Designing a minibinder against an archaeal nucleotidyl transferase

The target is a polymerase nucleotidyl transferase domain-containing protein from the TACK group.

Target sequence: MSFPREDLAIEIQTWKLRELLKWRDYLEILVEAVKTVFGEGAEVYVFGSAVEGKLTVDSDVDIAIVLEGPPRAFWEKSRLLSRLWKVMEEKGVPWWYPFEIDLLTKEELSLLEGAKLVRVL

Starting binder: RRRYRILKQIFKQIMPAVPPPIRELAREAYFLFRQYMRARDRGEDPDDIAAELKRKLRELRDYVRENPDEFPDSGMSVPELLRRIEILLDAL

Here is the predicted structure of the unmutated complex.
Amino acid sequence: MSFPREDLAIEIQTWKLRELLKWRDYLEILVEAVKTVFGEGAEVYVFGSAVEGKLTVDSDVDIAIVLEGPPRAFWEKSRLLSRLWKVMEEKGVPWWYPFEIDLLTKEELSLLEGAKLVRVL
Amino acid sequence: RRRYRILKQIFKQIMPAVPPPIRELAREAYFLFRQYMRARDRGEDPDDIAAELKRKLRELRDYVRENPDEFPDSGMSVPELLRRIEILLDAL
């Protein structure tokens, strides 16, 4: 018996949600990757629906990495984020995992006022 | 704001369908998309970011067109994938 296309889509959504619910486990890997790529002095915060207990299948896990002097050029930011993702993938984070990662100064972090921030590094 | 959420969801639908050889290309395009939207929200000139994002999306599209056999059934067909890439390109 073959599965209809709708049943395959439901299975994919179920897998996505199951992986999303493991976000704390994957976050531990992210923290170690941040130490590897950015070294001492980097801070990591989680915010958004994950820390508010409001995850849905389409949710992201929102991450702020706070650096003393993050690069200003968009291509340099992209290069650093690519390096971070390579380290996370090597340690077992799914390549498509919905971490939404921003590299911020402390000043920019303060602009997230009103958001619940949980520091994890 | 509504347009951004739609485009973001389209991008997120593309990501799981991307085969290993172009995963980095797709991820870089998504980083540029987020930076593009942030520049728009801040009233900053997005032109350089948009140009690079378009370049990455065209590379992705060209790869998909040239290598249809690399896209096994992952819940999205090659025509569906190409359509979504074109929607993103048209929006920029």
């Amino acid at each position: 018996m073959s599965f209809p296309r709708e049943d395959l889509a439901i299975e994919i959504q179920t897998w996505k949600l199951r992986e999303l619910l493991k976000w704390r486990d994957y976050l531990e890997i992210l923290v170690e990757a941040v130490k590897t790529v950015f070294g001492e002095g980097a801070e990591v915060y989680v915010f958004g629906s994950a820390v508010e207990g409001k995850l849905t299948v389409d949710s992201d896990v929102d991450i702020a990495i706070v650096l003393e002097g993050p690069p200003r050029a968009f291509w340099e930011k992209s290069r650093l984020l690519s390096r971070l993702w390579k380290v996370m993938e090597e340690k077992g984070v799914p390549w498509w995992y919905p971490f939404e990662i921003d590299l911020l100064t402390k000043e920019e972090l303060s602009l997230l006022e009103g958001a619940k921030l949980v520091r994890v590094l | 704001r509504r347009r951004y959420r739609i485009l973001k969801q389209i991008f997120k639908q593309i990501m799981p369908a991307v085969p290993p050889p172009i995963r980095e290309l797709a991820r870089e395009a998504y980083f540029l998309f987020r930076q593009y939207m942030r520049a728009r929200d801040r009233g900053e000139d997005p032109d350089d970011i948009a140009a690079e994002l378009k370049r990455k999306l065209r590379e992705l599209r060209d790869y998909v067109r040239e290598n249809p056999d690399e896209f096994p059934d992952s819940g999205m067909s090659v025509p569906e994938l190409l359509r979504r890439i074109e929607i993103l390109l048209d929006a920029l």

All structures here are models, so every effect on binding is a prediction rather than a measurement.

Problem: The starting binder is our first parent, the design to beat. What does R27A, in its second helix, do?

Solution: It is predicted to bind far worse. R27 lies against target W85 and forms a salt bridge with E89. Alanine offers neither the reach nor the charge, and the model can no longer place the binder reliably.

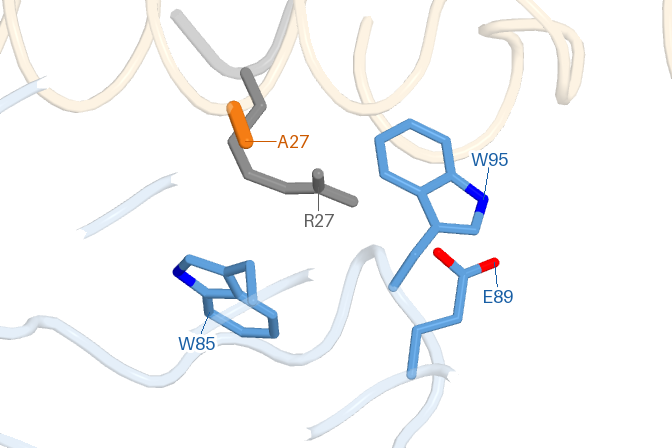
R27A near target W85, E89 and W95, with the old side chain gray, the new one orange and target residues blue. These views use one predicted model apiece and draw its polar contacts as dashes; the description keeps to bonds found in a majority of the models.

Problem: How does R27F compare with the parent?

Solution: It comes out far behind in the prediction, again without a dependable binding arrangement. Phenylalanine could in principle rest against target W85, but it cannot pair with E89. Bulk alone does not seem to replace arginine.

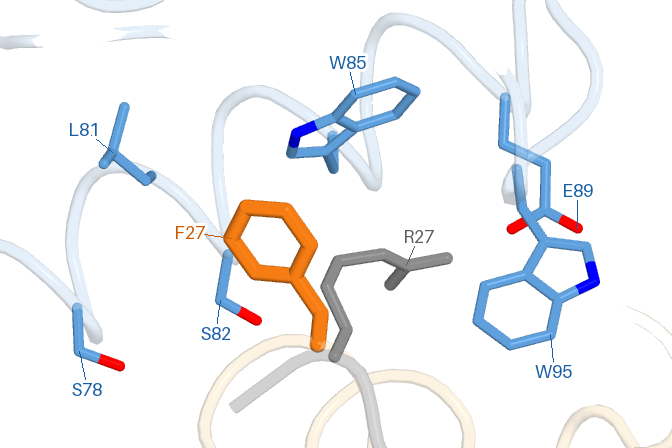
R27F with target S82, W85, E89 and W95.

Problem: And R27Y, which gives the ring a hydroxyl?

Solution: This replacement is also predicted to be very harmful. The binder's placement is too uncertain to reveal new contacts, and a polar tip apparently does not make up for arginine's flexibility and charge. The parent keeps R27.

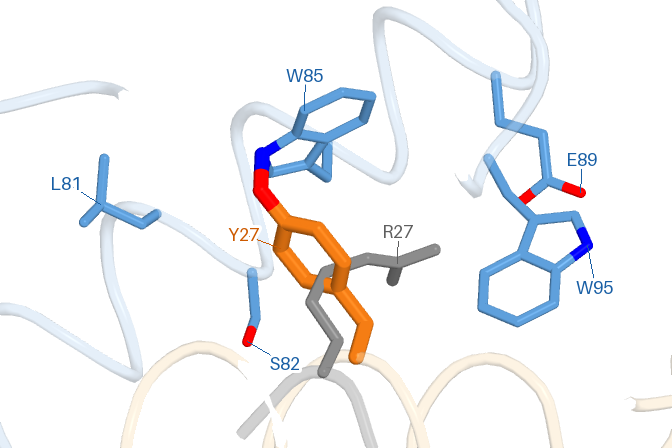
R27Y beside target L81, S82, W85, E89 and W95.

Problem: What follows from R23K, earlier in helix 2?

Solution: The design is predicted to bind worse. Lysine keeps arginine's contact with target W95 and adds a salt bridge to E89, while binder F31 loses target S78. Arginine's flat end may suit the tryptophan better, though the contacts do not settle this. R23 stays.

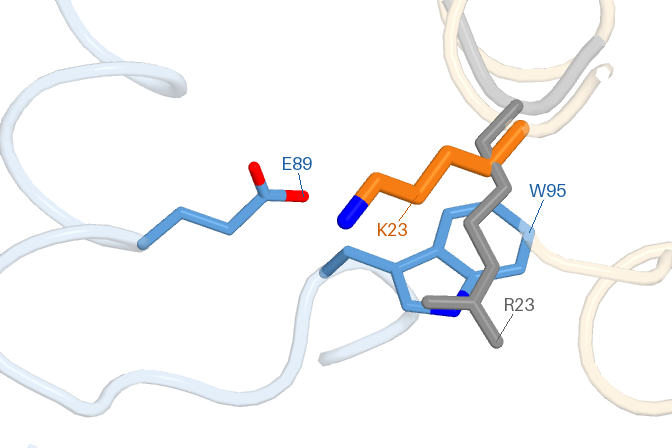
R23K with target E89 and W95.

Problem: What about G75H, in a binder loop?

Solution: The prediction is essentially unchanged. Glycine only brushes target L8 and I12, and histidine only brushes I12, so the added ring seems to find little to hold. Binder F31 takes over from Q35 against target F74. The parent stands.

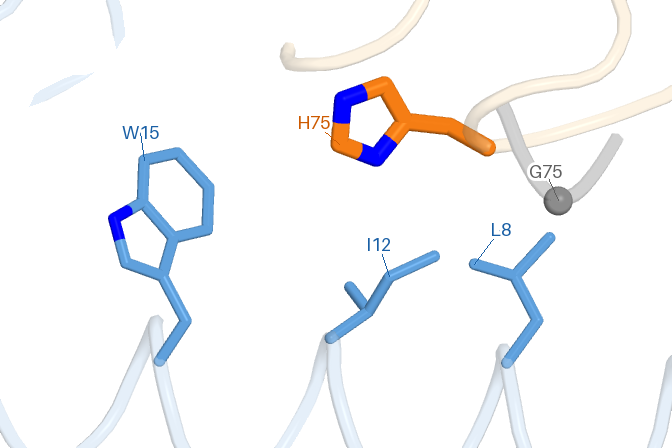
G75H near target L8, I12 and W15.

Problem: How does V18I fare, in the loop after helix 1?

Solution: It is predicted to be harmless, but brings no gain and is not kept. Valine rests against target W95, whereas the larger isoleucine merely grazes it. Binder F31 gains contact with target F74, perhaps offsetting that loss.

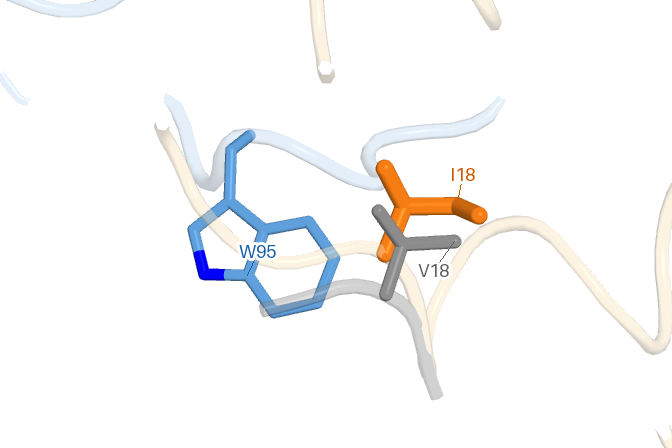
V18I beside target W95.

Problem: What happens with P16M, at the end of helix 1?

Solution: The modelled interface improves. Proline hardly reaches target W95, while methionine settles against W96, and binder F31 gains target F74. A long, flexible, nonpolar side chain probably fits this aromatic surface well. P16M enters the parent.

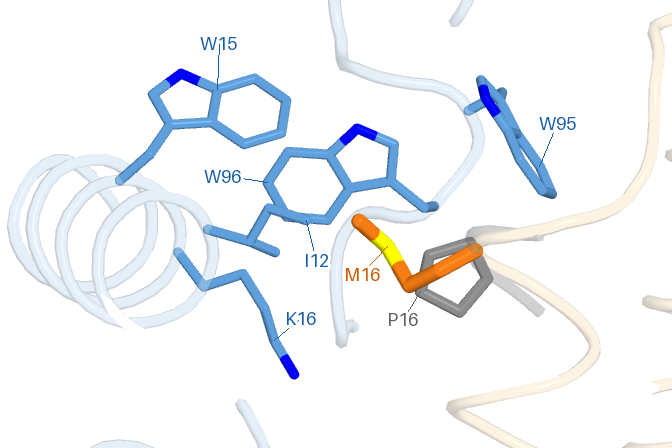
P16M among target I12, W15, K16, W95 and W96.

Problem: Does Q9V, in helix 1, change the picture?

Solution: This design comes out behind in the prediction. Glutamine lies against target D58, while valine makes no lasting contact. New links from binder K12 to target E100 and binder E52 to target F74 do not compensate. Valine may be too short and nonpolar for this acidic loop.

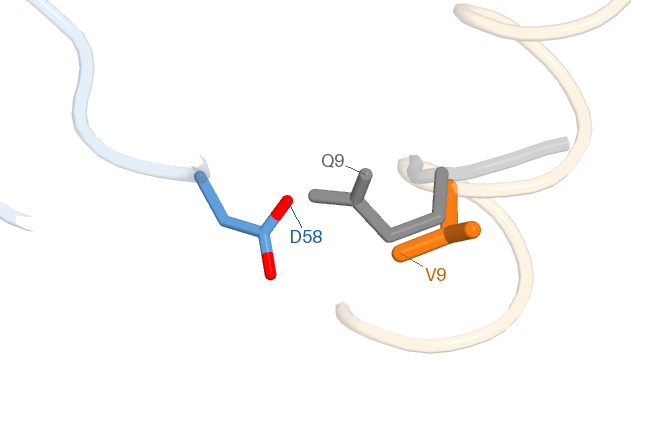
Q9V near target D58.

Problem: With M16 in the parent, what does R27L do?

Solution: It is predicted to bind worse. Leucine touches target W85 and W95 but gives up arginine's salt bridge to E89 and hydrogen bond to the W95 backbone. Binder F31 also shifts from target F74 and K77 toward W85. In this parent, nonpolar contact seems a poor exchange for those polar links.

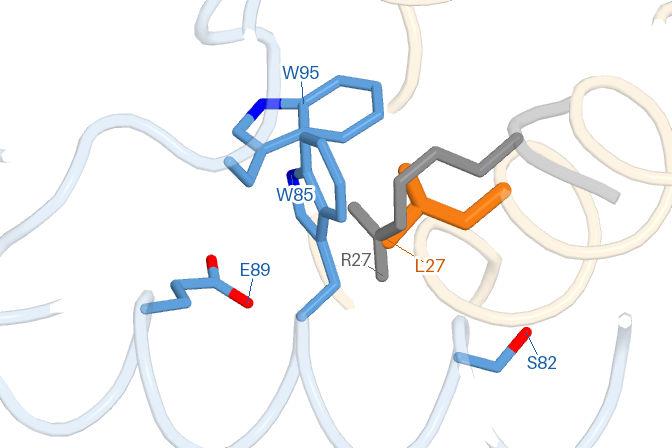
R27L with target S82, W85, E89 and W95.

Problem: Where does Q9L land?

Solution: The modelled interface deteriorates. Like valine, leucine loses the contact with target D58, and binder R27 loses its hydrogen bond to the target W95 backbone. A longer hydrocarbon is no remedy, which suggests that glutamine's amide matters. Q9 remains.

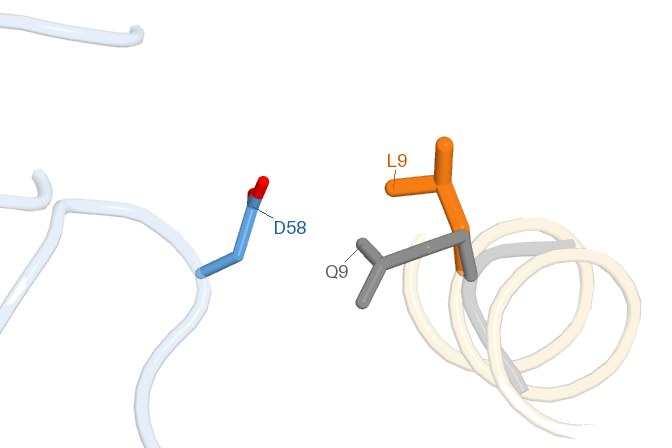
Q9L near target D58.

Problem: What comes of R27I/F31L/Q35M, all along helix 2?

Solution: The combination is predicted to be very harmful. I27 touches target W85 and W95 but loses arginine's polar links. L31 trades phenylalanine's contacts with target F74, K77 and S78 for S82 and W85, keeping L81. M35 covers the vacated patch, where glutamine only skimmed F74. Binder K8 also loses a salt bridge to target E100. Lost polar contacts may outweigh the new packing, but no single replacement can be blamed.

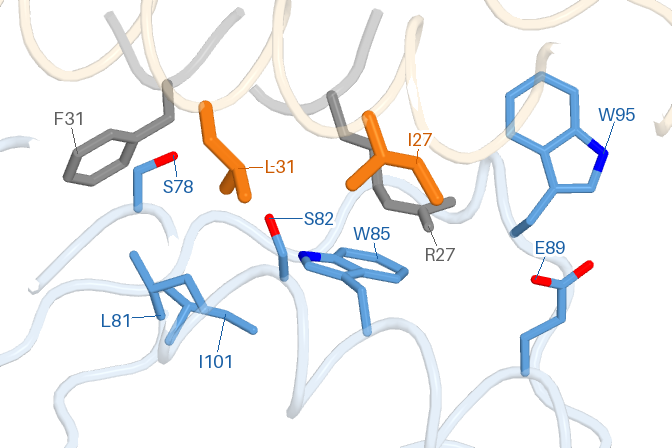
F31L and R27I with target S78, L81, S82, W85, E89 and W95.

Problem: How does Y30R, in the middle of helix 2, compare?

Solution: It is predicted to bind better. Tyrosine touches and hydrogen-bonds to target E100. Arginine instead lies against W85 and hydrogen-bonds to the W95 backbone, a bond that binder R27 gives up. Binder A26 and L32 also gain target W95 and W75, respectively. Arginine probably suits this spot because it can both cover a ring and donate hydrogen bonds. Y30R is carried forward.

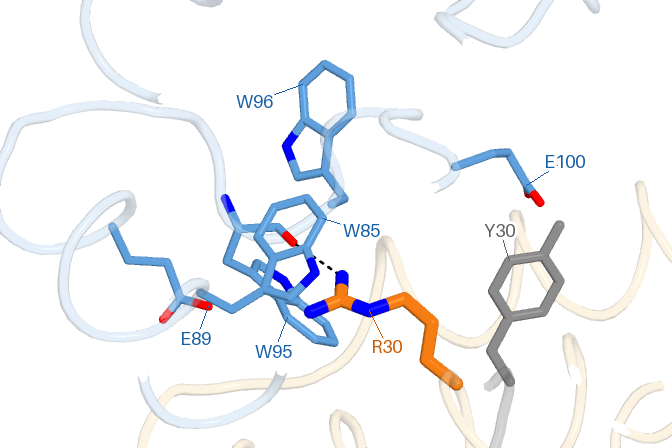
Y30R with target W85, E89, W95, W96 and E100.

Problem: What is the effect of E24Y, in helix 2?

Solution: The design falls far behind in the prediction. Glutamate hydrogen-bonds to target S82, and with tyrosine the model finds no trustworthy arrangement. A bulky neutral ring may be ill suited to this polar spot near target K86. E24 stays.

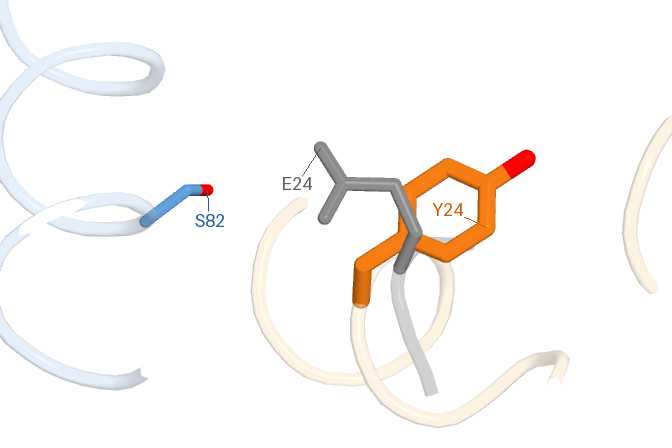
E24Y beside target S82.

Problem: And R38S, toward the far end of helix 2?

Solution: It is predicted to be harmful. Arginine forms a salt bridge with target D102, although it sits close to the like-charged K77. Serine removes both interactions and holds nothing steadily, suggesting that reaching D102 is worth more than relieving the repulsion. The parent is unchanged.

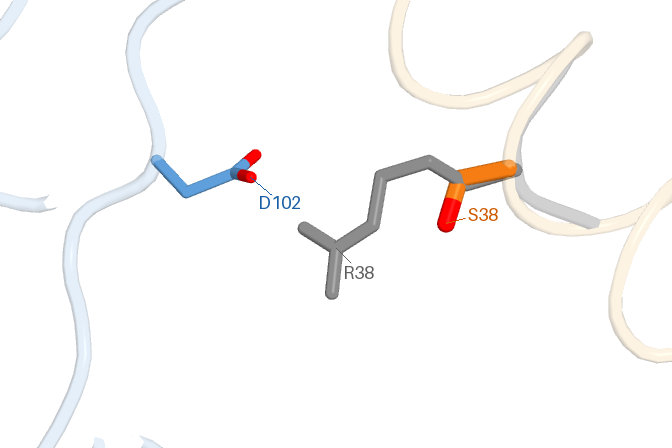
R38S near target D102.

Problem: With R30 in the parent, what does R27N do?

Solution: It comes out ahead in the prediction. R27 now contributes only its salt bridge to target E89. Asparagine fits against target S82 and W95, while binder R23 picks up E89. With R30 already covering target W85 and the W95 backbone, the long side chain has plausibly become dispensable. The earlier replacements here had different parents, so we cannot separate asparagine's merits from its setting. R27N joins the parent.

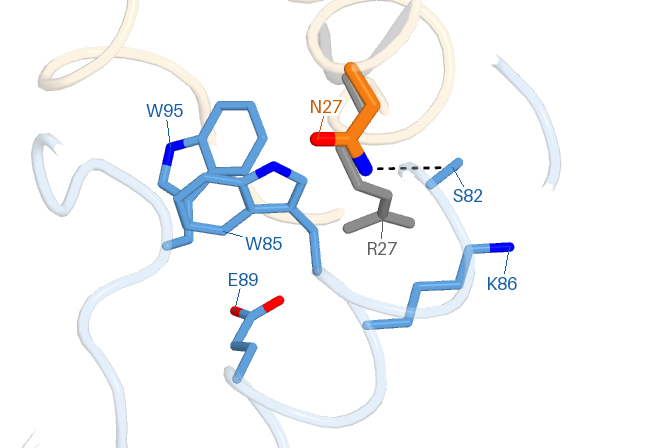
R27N among target S82, W85, K86, E89 and W95.

Problem: How does Q9R/E24H/G75E fare, spanning two helices and a loop?

Solution: The modelled interface deteriorates sharply. R9 loses glutamine's contact with target D58 despite its complementary charge. H24 gives up the salt bridge to target K86 and only grazes S82. E75, like glycine, stays at the fringe. Binder M15 and R30 also lose contacts with target W95. The changes at 9 and 24 echo earlier losses, but their shares cannot be separated.

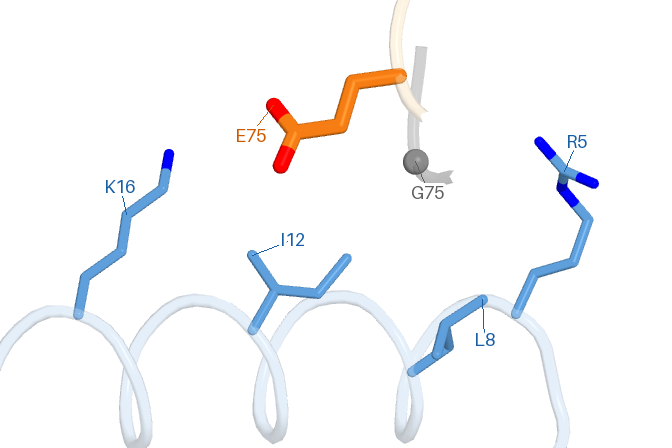
G75E near target R5, L8, I12 and K16.

Problem: What does F31A do in helix 2?

Solution: The prediction hardly moves. Phenylalanine contacts target F74, K77, S78 and L81, and alanine retains S78 and L81. Neighbors may compensate, since binder L32 gains target S78, R34 gains packing against target E100, and Q35 hydrogen-bonds to the target F74 backbone. The ring appears less essential than its contacts suggest, but without a gain the parent keeps it.

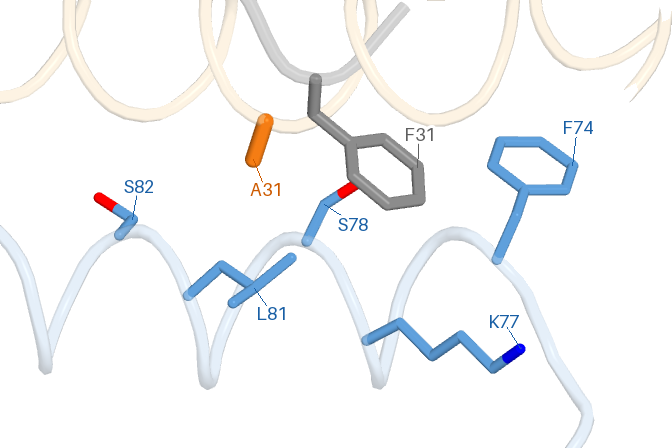
F31A with target F74, K77, S78, L81 and S82.

Problem: What about K8L/R30E/Q35M, across helices 1 and 2?

Solution: It is predicted to bind far worse, with no reliable placement of the binder. In the parent, K8 pairs with target D60, R30 engages target W85 and W95, and Q35 touches target F74. Removing one positive charge and reversing another probably suits this largely acidic site badly, though the individual effects are unresolved.

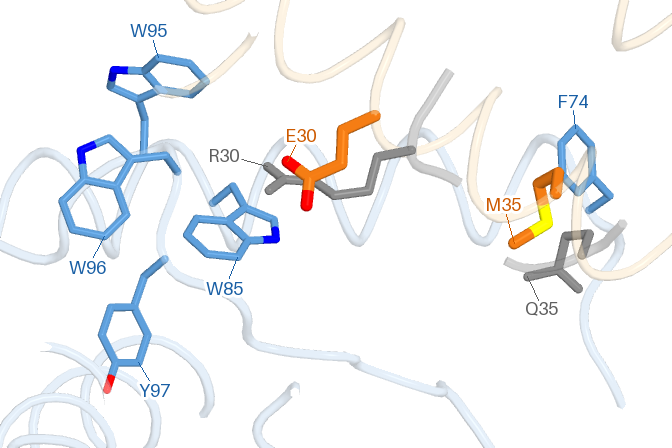
R30E and Q35M with target F74, W85, W95, W96 and Y97.

Problem: What results from M15L/E28Q/R38N, also in helices 1 and 2?

Solution: Together they are predicted to be helpful. L15 preserves methionine's packing and backbone hydrogen bond with target W95. Q28, like glutamate, only brushes target S78. N38 replaces the salt bridge to target D102 with a hydrogen bond, keeping a link that serine lost. Binder E24 also gains a hydrogen bond to target S82. None can take sole credit, and all three are kept.

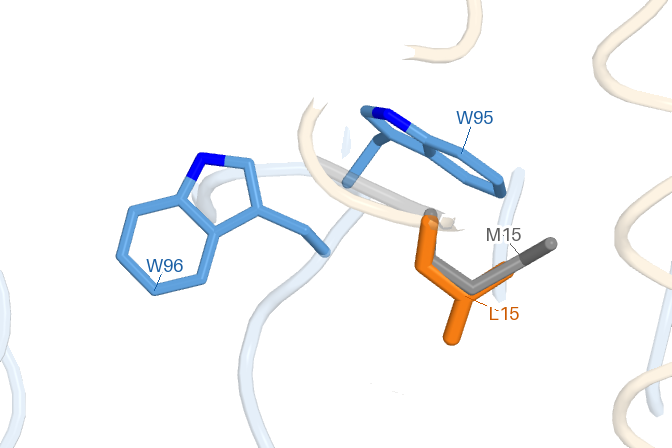
M15L beside target W95 and W96.

The best design overall is therefore M15L/P16M/R27N/E28Q/Y30R/R38N. It is predicted to bind far better than the starting binder, with a confidently modelled interface.

Final binder: RRRYRILKQIFKQILMAVPPPIRELANQARFLFRQYMNARDRGEDPDDIAAELKRKLRELRDYVRENPDEFPDSGMSVPELLRRIEILLDAL

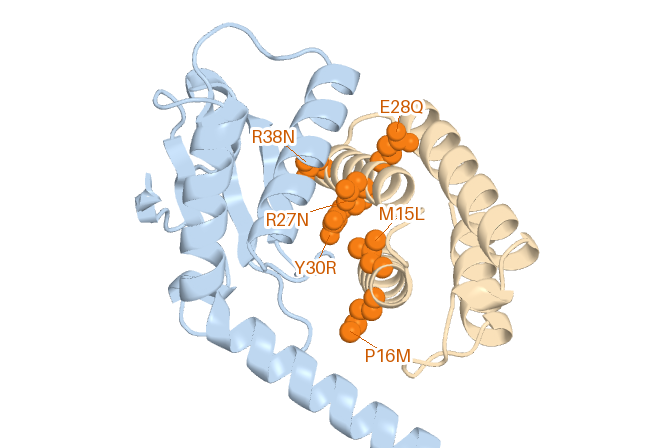
The final complex, with the target pale blue, the binder pale orange and side chains that differ from the start as orange spheres.

What does this target want from a binder? The predictions favor covering its exposed tryptophans. Binder L15, V18, R23 and A26 surround target W95, a flexible nonpolar residue at 16 reaches W96, and arginine at 30 lies against W85 while hydrogen-bonding to the W95 backbone. With R30 present and R23 available for target E89, a compact asparagine is favored at 27. Without R30, arginine is the best residue tried there.

Around this core, the predictions favor polar partners: binder K8, Q9 and K12 for target D58 and D60, binder R34 for target E100 and D102, a side chain at 38 that can bond to D102, and binder E24 for target S82 and K86. Binder F31, L32 and Q35 cover the patch around target F74, although 31 tolerates alanine. Extra bulk at 18 or 75 brings no predicted gain. The models argue against nonpolar residues at 9, lysine at 23, tyrosine at 24, serine at 38, and giving up a polar contact that no neighbor can take over.